# Fitting a nanobody to a phage tail assembly protein

How can a binder grip a surface where positive and negative charges sit side by side? The target here, a phage tail assembly protein from Piscirickettsiaceae (the sequence may be a single domain of it), posed that problem. Its N-terminal loop ran into a short strand, mixing acidic, basic and nonpolar side chains, so a group that suited one residue could repel its neighbor. All structures and binding effects described here came from computer models, and none is an experimental result.

Target sequence: MAKADERMKNVVLPTPQKIGGEKVESITLRKPFSGELRGLSVLDVVKMQVDTLATLMPRITTPSITPEEFATLEPENLAELSMEIAGFFTGEKSRKT

Starting nanobody: QVQLVESGGGLVQAGGSLRLSCAASGRTLSILVMGWFRQAPGKEREFVAAIVWTDGRTYYADSVKGRFTISRDNAKNTVYLQMNSLKPEDTAVYYCAADNYLRYDLTEDNFDYWGQGTQVTVSS

Predicted starting complex, target first:
């Protein structure tokens, strides 16, 4: 059975937004490894604590969402990205639901 | 909604080559991974190859490594499967598949979008 070496999601933004000088309609999220979580509480990530997400997102988004861009994320984009990030921590269940 | 359309199947002698194409249309912004599965008569559908749309990394089943190459053409929203050194065991219906999520296990349950399939028959 073939296996991928990484888990990733392509998240379509509810509202396209300027990241890295370009208006983007989607952001690719990478499942963080322990190194990217260094200095952060895993519980705070799962609870979607905003200060914690502001630190984590630049590390795992493509294009990278800078801290300045994070501060101006539309609320619906922040909510969508945060929810998908938290989902990495609840195990990989079927997407059939 | 994503629609996938395969082409390029046919009859070929062992040792020959075929190139399959899969064109994606519709809401293609959501796609992160595209690939190919195959199903021989009386067998379960099995993974063949996949390519990550955004960075081009590839994955192959062990049975096809070194013989098959997956590639993509961004301008055409199309992925290709170049099949070389074909064997009778490669005879199957080949299905294009796509998903917005790259999971560790590359199984049919992890792909939401499917083409109708194209028959490849390799004669001895």
């Amino acid at each position: 059975m073939a296996k991928a070496d990484e888990r990733m999601k392509n998240v379509v933004l509810p509202t396209p937004q300027k990241i890295g000088g370009e208006k983007v309609e989607s952001i690719t999220l990478r499942k963080p490894f322990s190194g990217e979580l260094r200095g952060l509480s895993v519980l705070d990530v799962v609870k979607m604590q905003v200060d914690t997400l502001a630190t984590l997102m630049p590390r795992i988004t493509t294009p990278s969402i800078t801290p300045e861009e994070f501060a101006t994320l539309e609320p619906e984009n922040l909510a969508e990205l945060s929810m998908e990030i938290a989902g990495f921590f609840t195990g990989e269940k079927s997407r059939k639901t | 909604q994503v629609q996938l359309v395969e082409s390029g199947g046919g009859l070929v002698q062992a040792g020959g080559s075929l190139r399959l194409s899969c064109a994606a249309s519709g809401r293609t912004l959501s796609i992160l991974v595209m690939g190919w599965f195959r199903q021989a008569p009386g067998k379960e559908r099995e993974f063949v190859a996949a390519i990550v749309w955004t960075d081009g990394r590839t994955y192959y089943a062990d049975s096809v490594k070194g013989r098959f190459t997956i590639s993509r053409d961004n301008a055409k929203n199309t992925v290709y499967l170049q099949m070389n050194s074909l064997k009778p065991e490669d005879t199957a219906v080949y299905y294009c598949a796509a998903d917005n999520y790259l999971r560790y296990d590359l199984t049919e349950d992890n792909f939401d979008y499917w083409g109708q399939g194209t028959q490849v028959t390799v004669s001895s």

Residues are numbered sequentially along each chain, not by an antibody scheme. Of the nanobody's binding loops, CDR3 initially lay along the target's N-terminal stretch, CDR2 met target Asp5, Glu6 and Met8, and CDR1 reached toward the strands. A script chose the changes, applying each set to the best design so far, called the current lead.

## Trial 1: L106E

With L106E in CDR3, predicted affinity was far lower. Binder Leu106 had rested against target Ala2, Lys3 and Ala4, with a backbone hydrogen bond to Ala2. The variant had no reliable docked position. Glutamate probably suited the small nonpolar alanines poorly, despite the lysine between them.

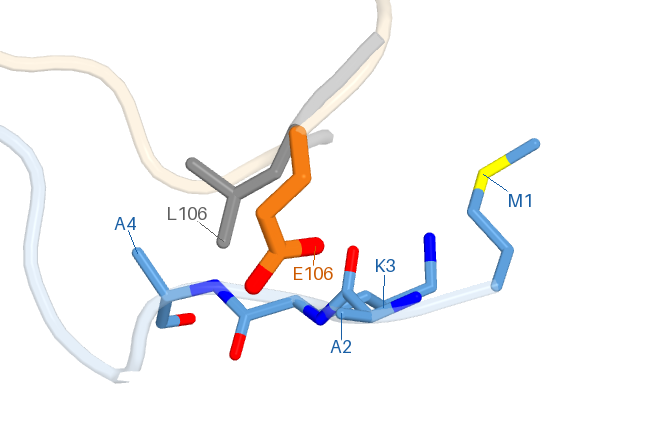
L106E overlaid on the earlier pose beside target Met1 to Ala4, with the old side chain gray, the new one orange and target residues blue. Throughout, dashed lines are the polar contacts of just the one model drawn; a bond that most other predictions lack is treated as absent in the text.

## Trial 2: S30G and Y104E

Together, S30G in CDR1 and Y104E in CDR3 left computed binding about level. Binder Ser30 had only grazed target Asn10 and Val12, whereas glycine made a backbone hydrogen bond to Asn10. Glu104 kept the tyrosine's backbone bond to target Ala4 and its contact with Arg7, but no longer touched Glu6. Binder Leu106 also slipped off Ala4. Gains and losses may have cancelled, and the current lead stayed.

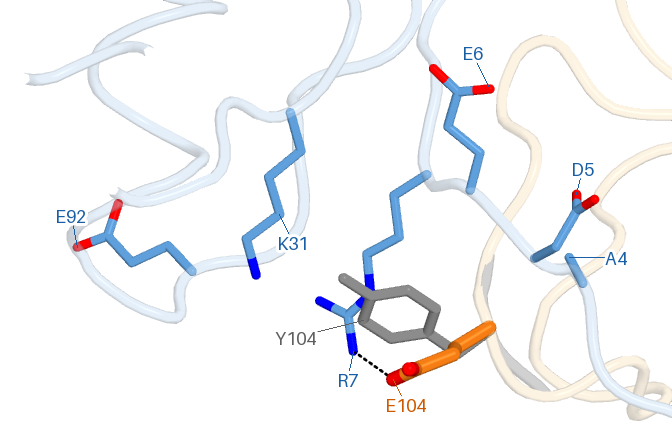
Y104E with target Ala4, Asp5, Glu6 and Arg7.

## Trial 3: S30D

S30D made no real difference in the prediction and was not kept. Like serine, the aspartate merely brushed target Asn10 and Val12, while binder Leu106 again lost touch with Ala4. The side chain at position 30 apparently had little to do.

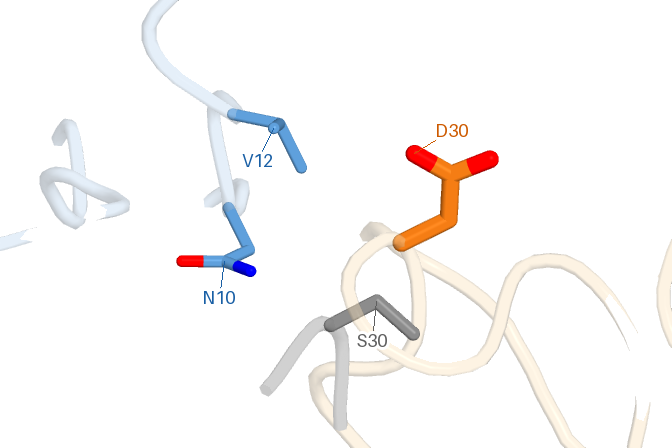
S30D beside target Asn10 and Val12.

## Trial 4: R103D

R103D in CDR3 came out ahead in the prediction and became the current lead. Binder Arg103 had leaned on target Glu92 and Arg95, while aspartate only skimmed Ala4, Glu6 and Arg7. Elsewhere, binder Tyr104 gained contact with target Asp5, and binder Asp112 with Lys96. Binder Leu106 lost its backbone bond to Ala2 and its contact with Ala4.

These contacts did not clearly explain the gain. One plausible reason was the removal of a positive charge from the neighborhood of target Arg7 and Arg95.

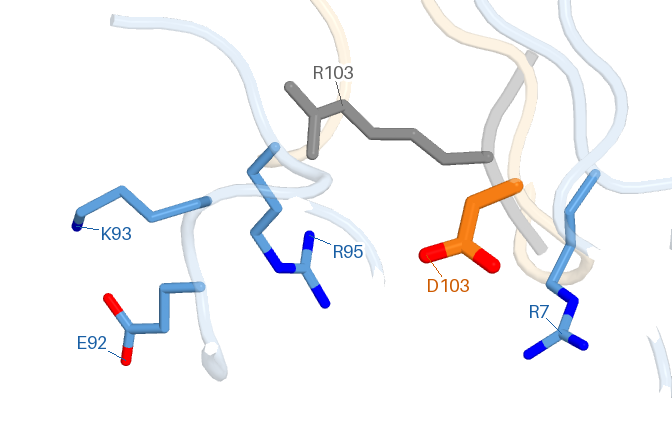
R103D among target Arg7, Glu92, Lys93 and Arg95.

## Trial 5: S30H, V52N and Y59Q

Combining S30H with V52N and Y59Q in CDR2 made the nanobody far less likely to bind, by the model. Binder Ser30 had been peripheral, and Val52 had lightly touched target Met8. Tyr59 had covered target Lys3 and Ala4 and hydrogen-bonded to Asp5. No convincing complex emerged, and the set was dropped. Losing the ring or placing a polar amide beside methionine could have hurt, but the effects could not be separated.

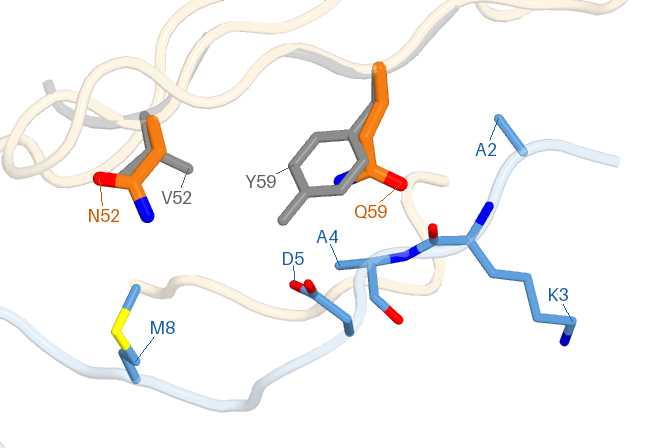
Y59Q and V52N overlaid on the earlier pose, with target Lys3, Ala4, Asp5 and Met8.

## Trial 6: D99Y

Computed binding went down sharply with D99Y in CDR3. Binder Asp99 had formed a salt bridge with target Lys96, which tyrosine could not reproduce, and the ring settled against Arg95 instead. Binder Asp103 gained a salt bridge to target Arg7, but binder Tyr59 lost its hydrogen bond to Asp5. The result suggested that an acid served better near the target's basic tail, and Asp99 was retained.

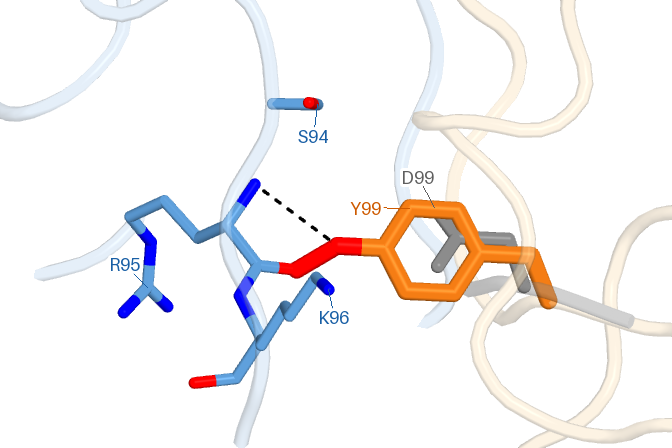
D99Y near target Ser94, Arg95 and Lys96.

## Trial 7: V52L and N100F

The pair V52L and N100F underperformed badly in silico and was discarded. Binder Val52 had sat at the edge of target Met8, and Asn100 in CDR3 had paired its backbone with that of target Asn10. The variant could not be placed with confidence. Both replacements added bulk, which may have crowded the strand pairing, though neither was tested alone.

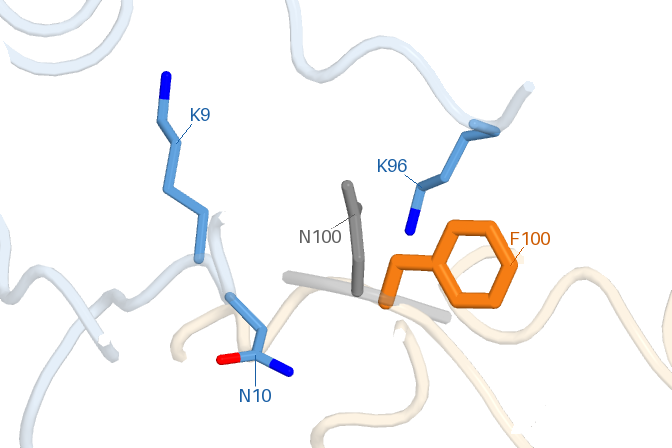
N100F with target Lys9, Asn10 and Lys96.

## Trial 8: R27F and Y101A

With R27F in CDR1 and Y101A in CDR3, predicted affinity was higher, and both entered the current lead. Binder Arg27 had lacked a steady partner, whereas phenylalanine lay against target Val12. Shrinking Tyr101 to alanine gave up contact with target Met8 but preserved that with Lys9. In addition, binder Leu29 reached Val12, Ser30 made a backbone hydrogen bond to Asn10, and Arg57 pressed against Glu6.

A nonpolar cluster around Val12 offered one explanation, and a closer fit of the slimmer CDR3 another. Neither change could be credited individually.

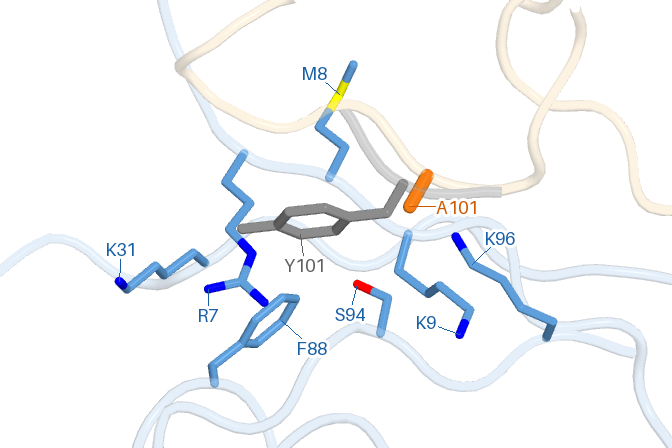
Y101A with target Arg7, Met8, Lys9 and Phe88.

## Trial 9: R57S and Y104D

R57S in CDR2, together with Y104D, came out far behind in the prediction and was set aside. Binder Arg57 had formed salt bridges with target Asp5 and Glu6. Tyr104 had stretched across Asp5, Glu6 and Arg7, its backbone bonded to Ala4. The variant found no dependable binding mode.

These changes removed a positive charge and added a negative one beside an acidic patch. An acid at 104 had been tolerated in trial 2, which cast suspicion on the loss of Arg57, although aspartate need not behave like glutamate.

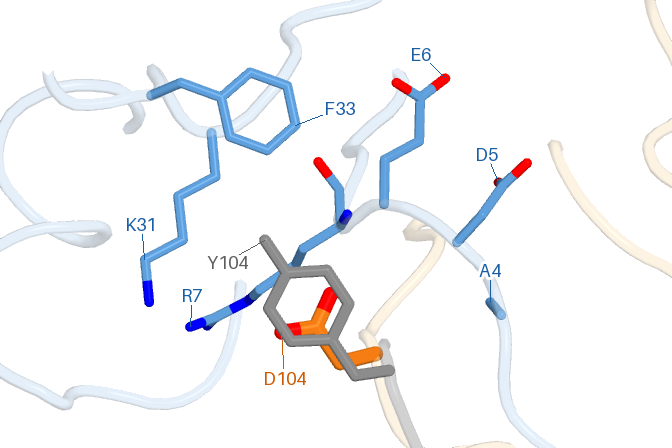
Y104D overlaid on the earlier pose, with target Ala4, Asp5, Glu6 and Arg7.

## Trial 10: F27R, D103Y and D105P

Computed binding fell steeply under F27R, D103Y and D105P, leaving the current lead in place. Binder Phe27 had covered target Val12, Asp103 had by now paired with Arg7, and Asp105 had a salt bridge to Lys3. The model could not settle on a complex. The changes stripped away a nonpolar contact and charge pairs at once, and proline, which restricts the backbone, may also have distorted CDR3.

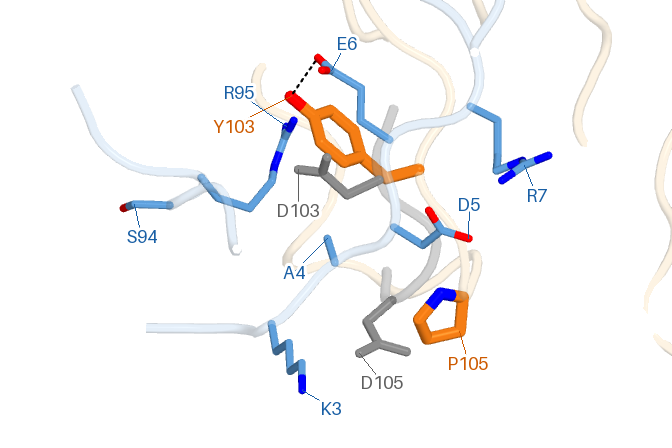
D103Y and D105P with target Lys3 to Arg7, Ser94 and Arg95.

## Trial 11: T54I, N100D and D103Y

The variant carrying T54I in CDR2, N100D and D103Y outperformed the current lead in silico and replaced it. Binder Thr54 had hardly reached target Thr28, but isoleucine nestled against Thr28 and Thr62. Asp100 kept the backbone pairing with target Asn10 and added close contact and a salt bridge with Lys9. Tyr103 traded the aspartate's salt bridge for packing against target Arg7, a common arrangement between aromatic rings and arginine. Binder Leu32 lost contact with Asn10, and Arg57 fitted less closely against Glu6.

The credit belonged to the whole set. Still, tyrosine at 103 was evidently acceptable here, so the setback in trial 10 probably involved its companion changes.

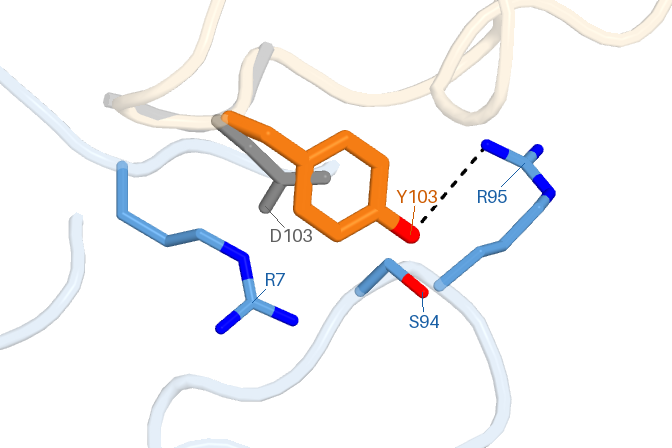
D103Y beside target Arg7, Ser94 and Arg95.

## Trial 12: L29R, R57K and D112A

With L29R in CDR1, R57K and D112A in CDR3, the design was much less likely to bind, by the model. Binder Leu29 had touched target Val12 and Glu25, with a backbone hydrogen bond to Asn10. Arg57 had bridged Asp5 and Glu6, while Asp112 had only grazed Arg95. No trustworthy pose resulted, and the changes were dropped. The firmer contacts at 29 and 57 made those positions the likelier causes.

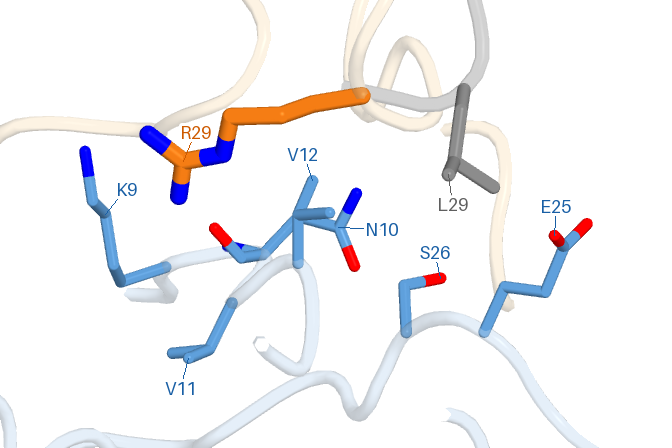
L29R overlaid on the earlier pose, with target Asn10, Val12 and Glu25.

## Trial 13: W53R

Predicted affinity was essentially unchanged by W53R in CDR2. Binder Trp53 had no persistent target contact, and arginine added a hydrogen bond to target Asn10. Exposed hydrogen bonds compete with water, which may explain why this one brought no clear benefit. Tryptophan stayed.

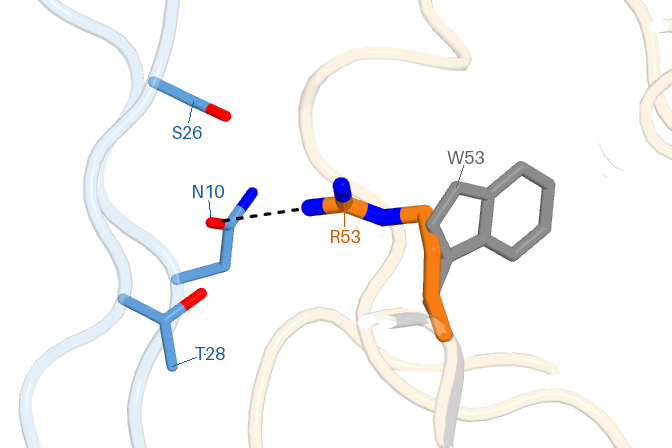
W53R near target Asn10, Ser26 and Thr28.

## Trial 14: S30F

S30F finished about even with the current lead in silico and was not adopted. Serine and phenylalanine made the same backbone hydrogen bond to target Asn10, and the ring found no additional partner. As earlier, the side chain at binder position 30 seemed to matter little.

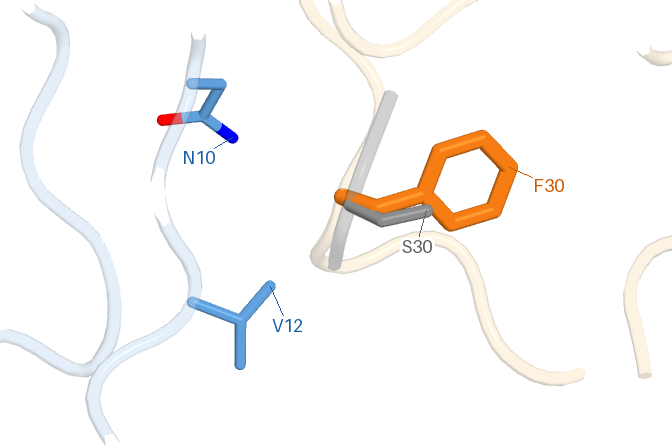
S30F beside target Asn10 and Val12.

## Trial 15: L29R and R57K

L29R and R57K, this time with Asp112 intact, gave far lower predicted affinity and were not kept. Binder Leu29 had lain against target Val12 and Glu25, and Arg57 had paired with Asp5 and Glu6. Again the variant had no credible pose, so D112A was not needed for the drop in trial 12.

Arginine at 29 may have disrupted the nonpolar cluster, even with a glutamate nearby. Lysine at 57 kept the charge but lacked arginine's broad guanidinium group, which can span neighboring acids. Either could have been responsible.

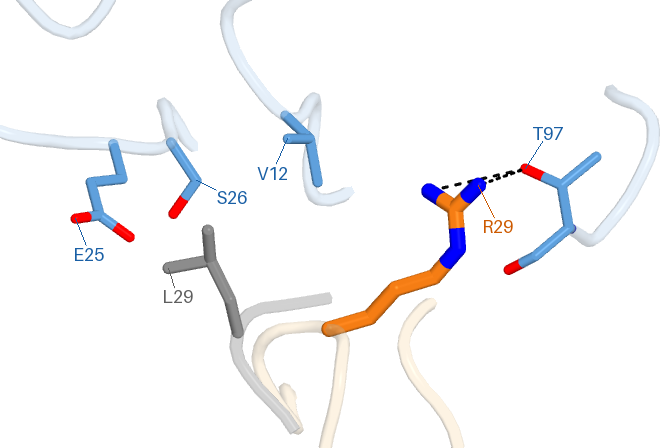
L29R with target Val12, Glu25 and Ser26.

## Trial 16: Y103G

Y103G sent computed binding far down, so the tyrosine remained. Its ring had rested on target Arg7, and with glycine the model no longer docked the nanobody reliably. Glycine removed that surface and probably loosened CDR3. Shedding the original positive charge at 103 was therefore unlikely to be enough without a side chain able to engage Arg7.

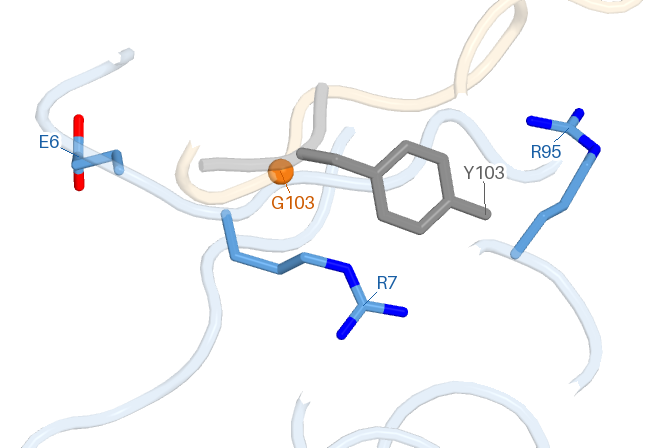
Y103G overlaid on the earlier pose, with target Glu6, Arg7 and Arg95.

## Trial 17: L102T and Y103I

L102T with Y103I landed far behind in the prediction. Binder Leu102 had fitted against target Ala4 and Met8 while pairing its backbone with Met8, and Tyr103 had covered Arg7. The variant's placement was uncertain. Threonine offered less nonpolar surface, isoleucine lacked the ring, and both branch close to the backbone, which might have strained the loop. Their separate effects remained unknown.

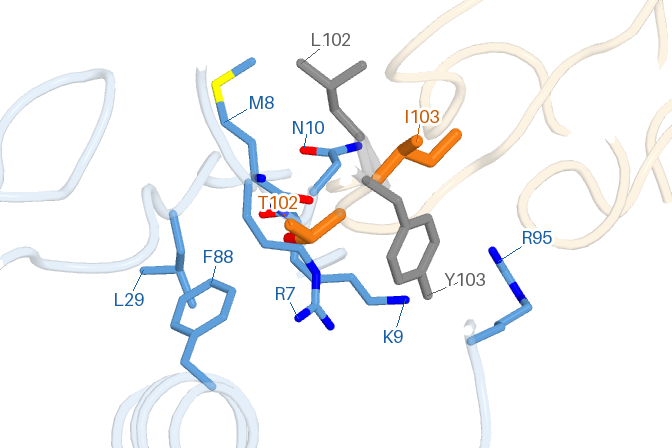
L102T and Y103I overlaid on the earlier pose, with target Arg7, Met8, Lys9 and Arg95.

## What this target wants from a binder

The best design was the one from trial 11, which differed from the start by R27F, T54I, N100D, Y101A and R103Y. It came out far ahead of the starting nanobody in the prediction, with a confidently modelled interface.

Final nanobody: QVQLVESGGGLVQAGGSLRLSCAASGFTLSILVMGWFRQAPGKEREFVAAIVWIDGRTYYADSVKGRFTISRDNAKNTVYLQMNSLKPEDTAVYYCAADDALYYDLTEDNFDYWGQGTQVTVSS

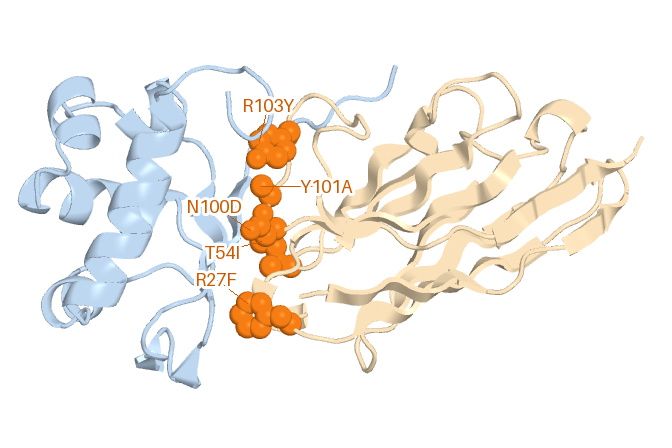
The whole final complex, with the target pale blue, the binder pale orange and side chains that differ from the start as orange spheres.

The predictions favored a CDR3 whose backbone followed the target's, with binder positions 100, 102 and 104 bonded to target Asn10, Met8 and Ala4, respectively. Around this core they favored locally matched charges: binder Asp100 at target Lys9, Asp105 at Lys3, and Arg57 at Asp5 and Glu6, where binder Tyr59 also bonded to Asp5. Position 103 did best with a partner for target Arg7, either tyrosine or aspartate, and position 99 preferred aspartate to tyrosine.

Nonpolar side chains completed the modelled interface. Binder Phe27 and Leu29 covered target Val12, Leu32, Val52 and Leu102 surrounded Met8, Ile54 met Thr28 and Thr62, and Leu106 lay along Ala2 to Ala4. Alanine sufficed at 101, and positions 30 and 53 tolerated quite different side chains.

The clearest things to avoid, according to the predictions, were glutamate at 106, tyrosine at 99 and glycine at 103. With less certainty, since these changes came in groups, the predictions also argued against replacing Arg57, Tyr59, Leu29 or Leu102, adding bulk at 52 or 100, and putting proline at 105.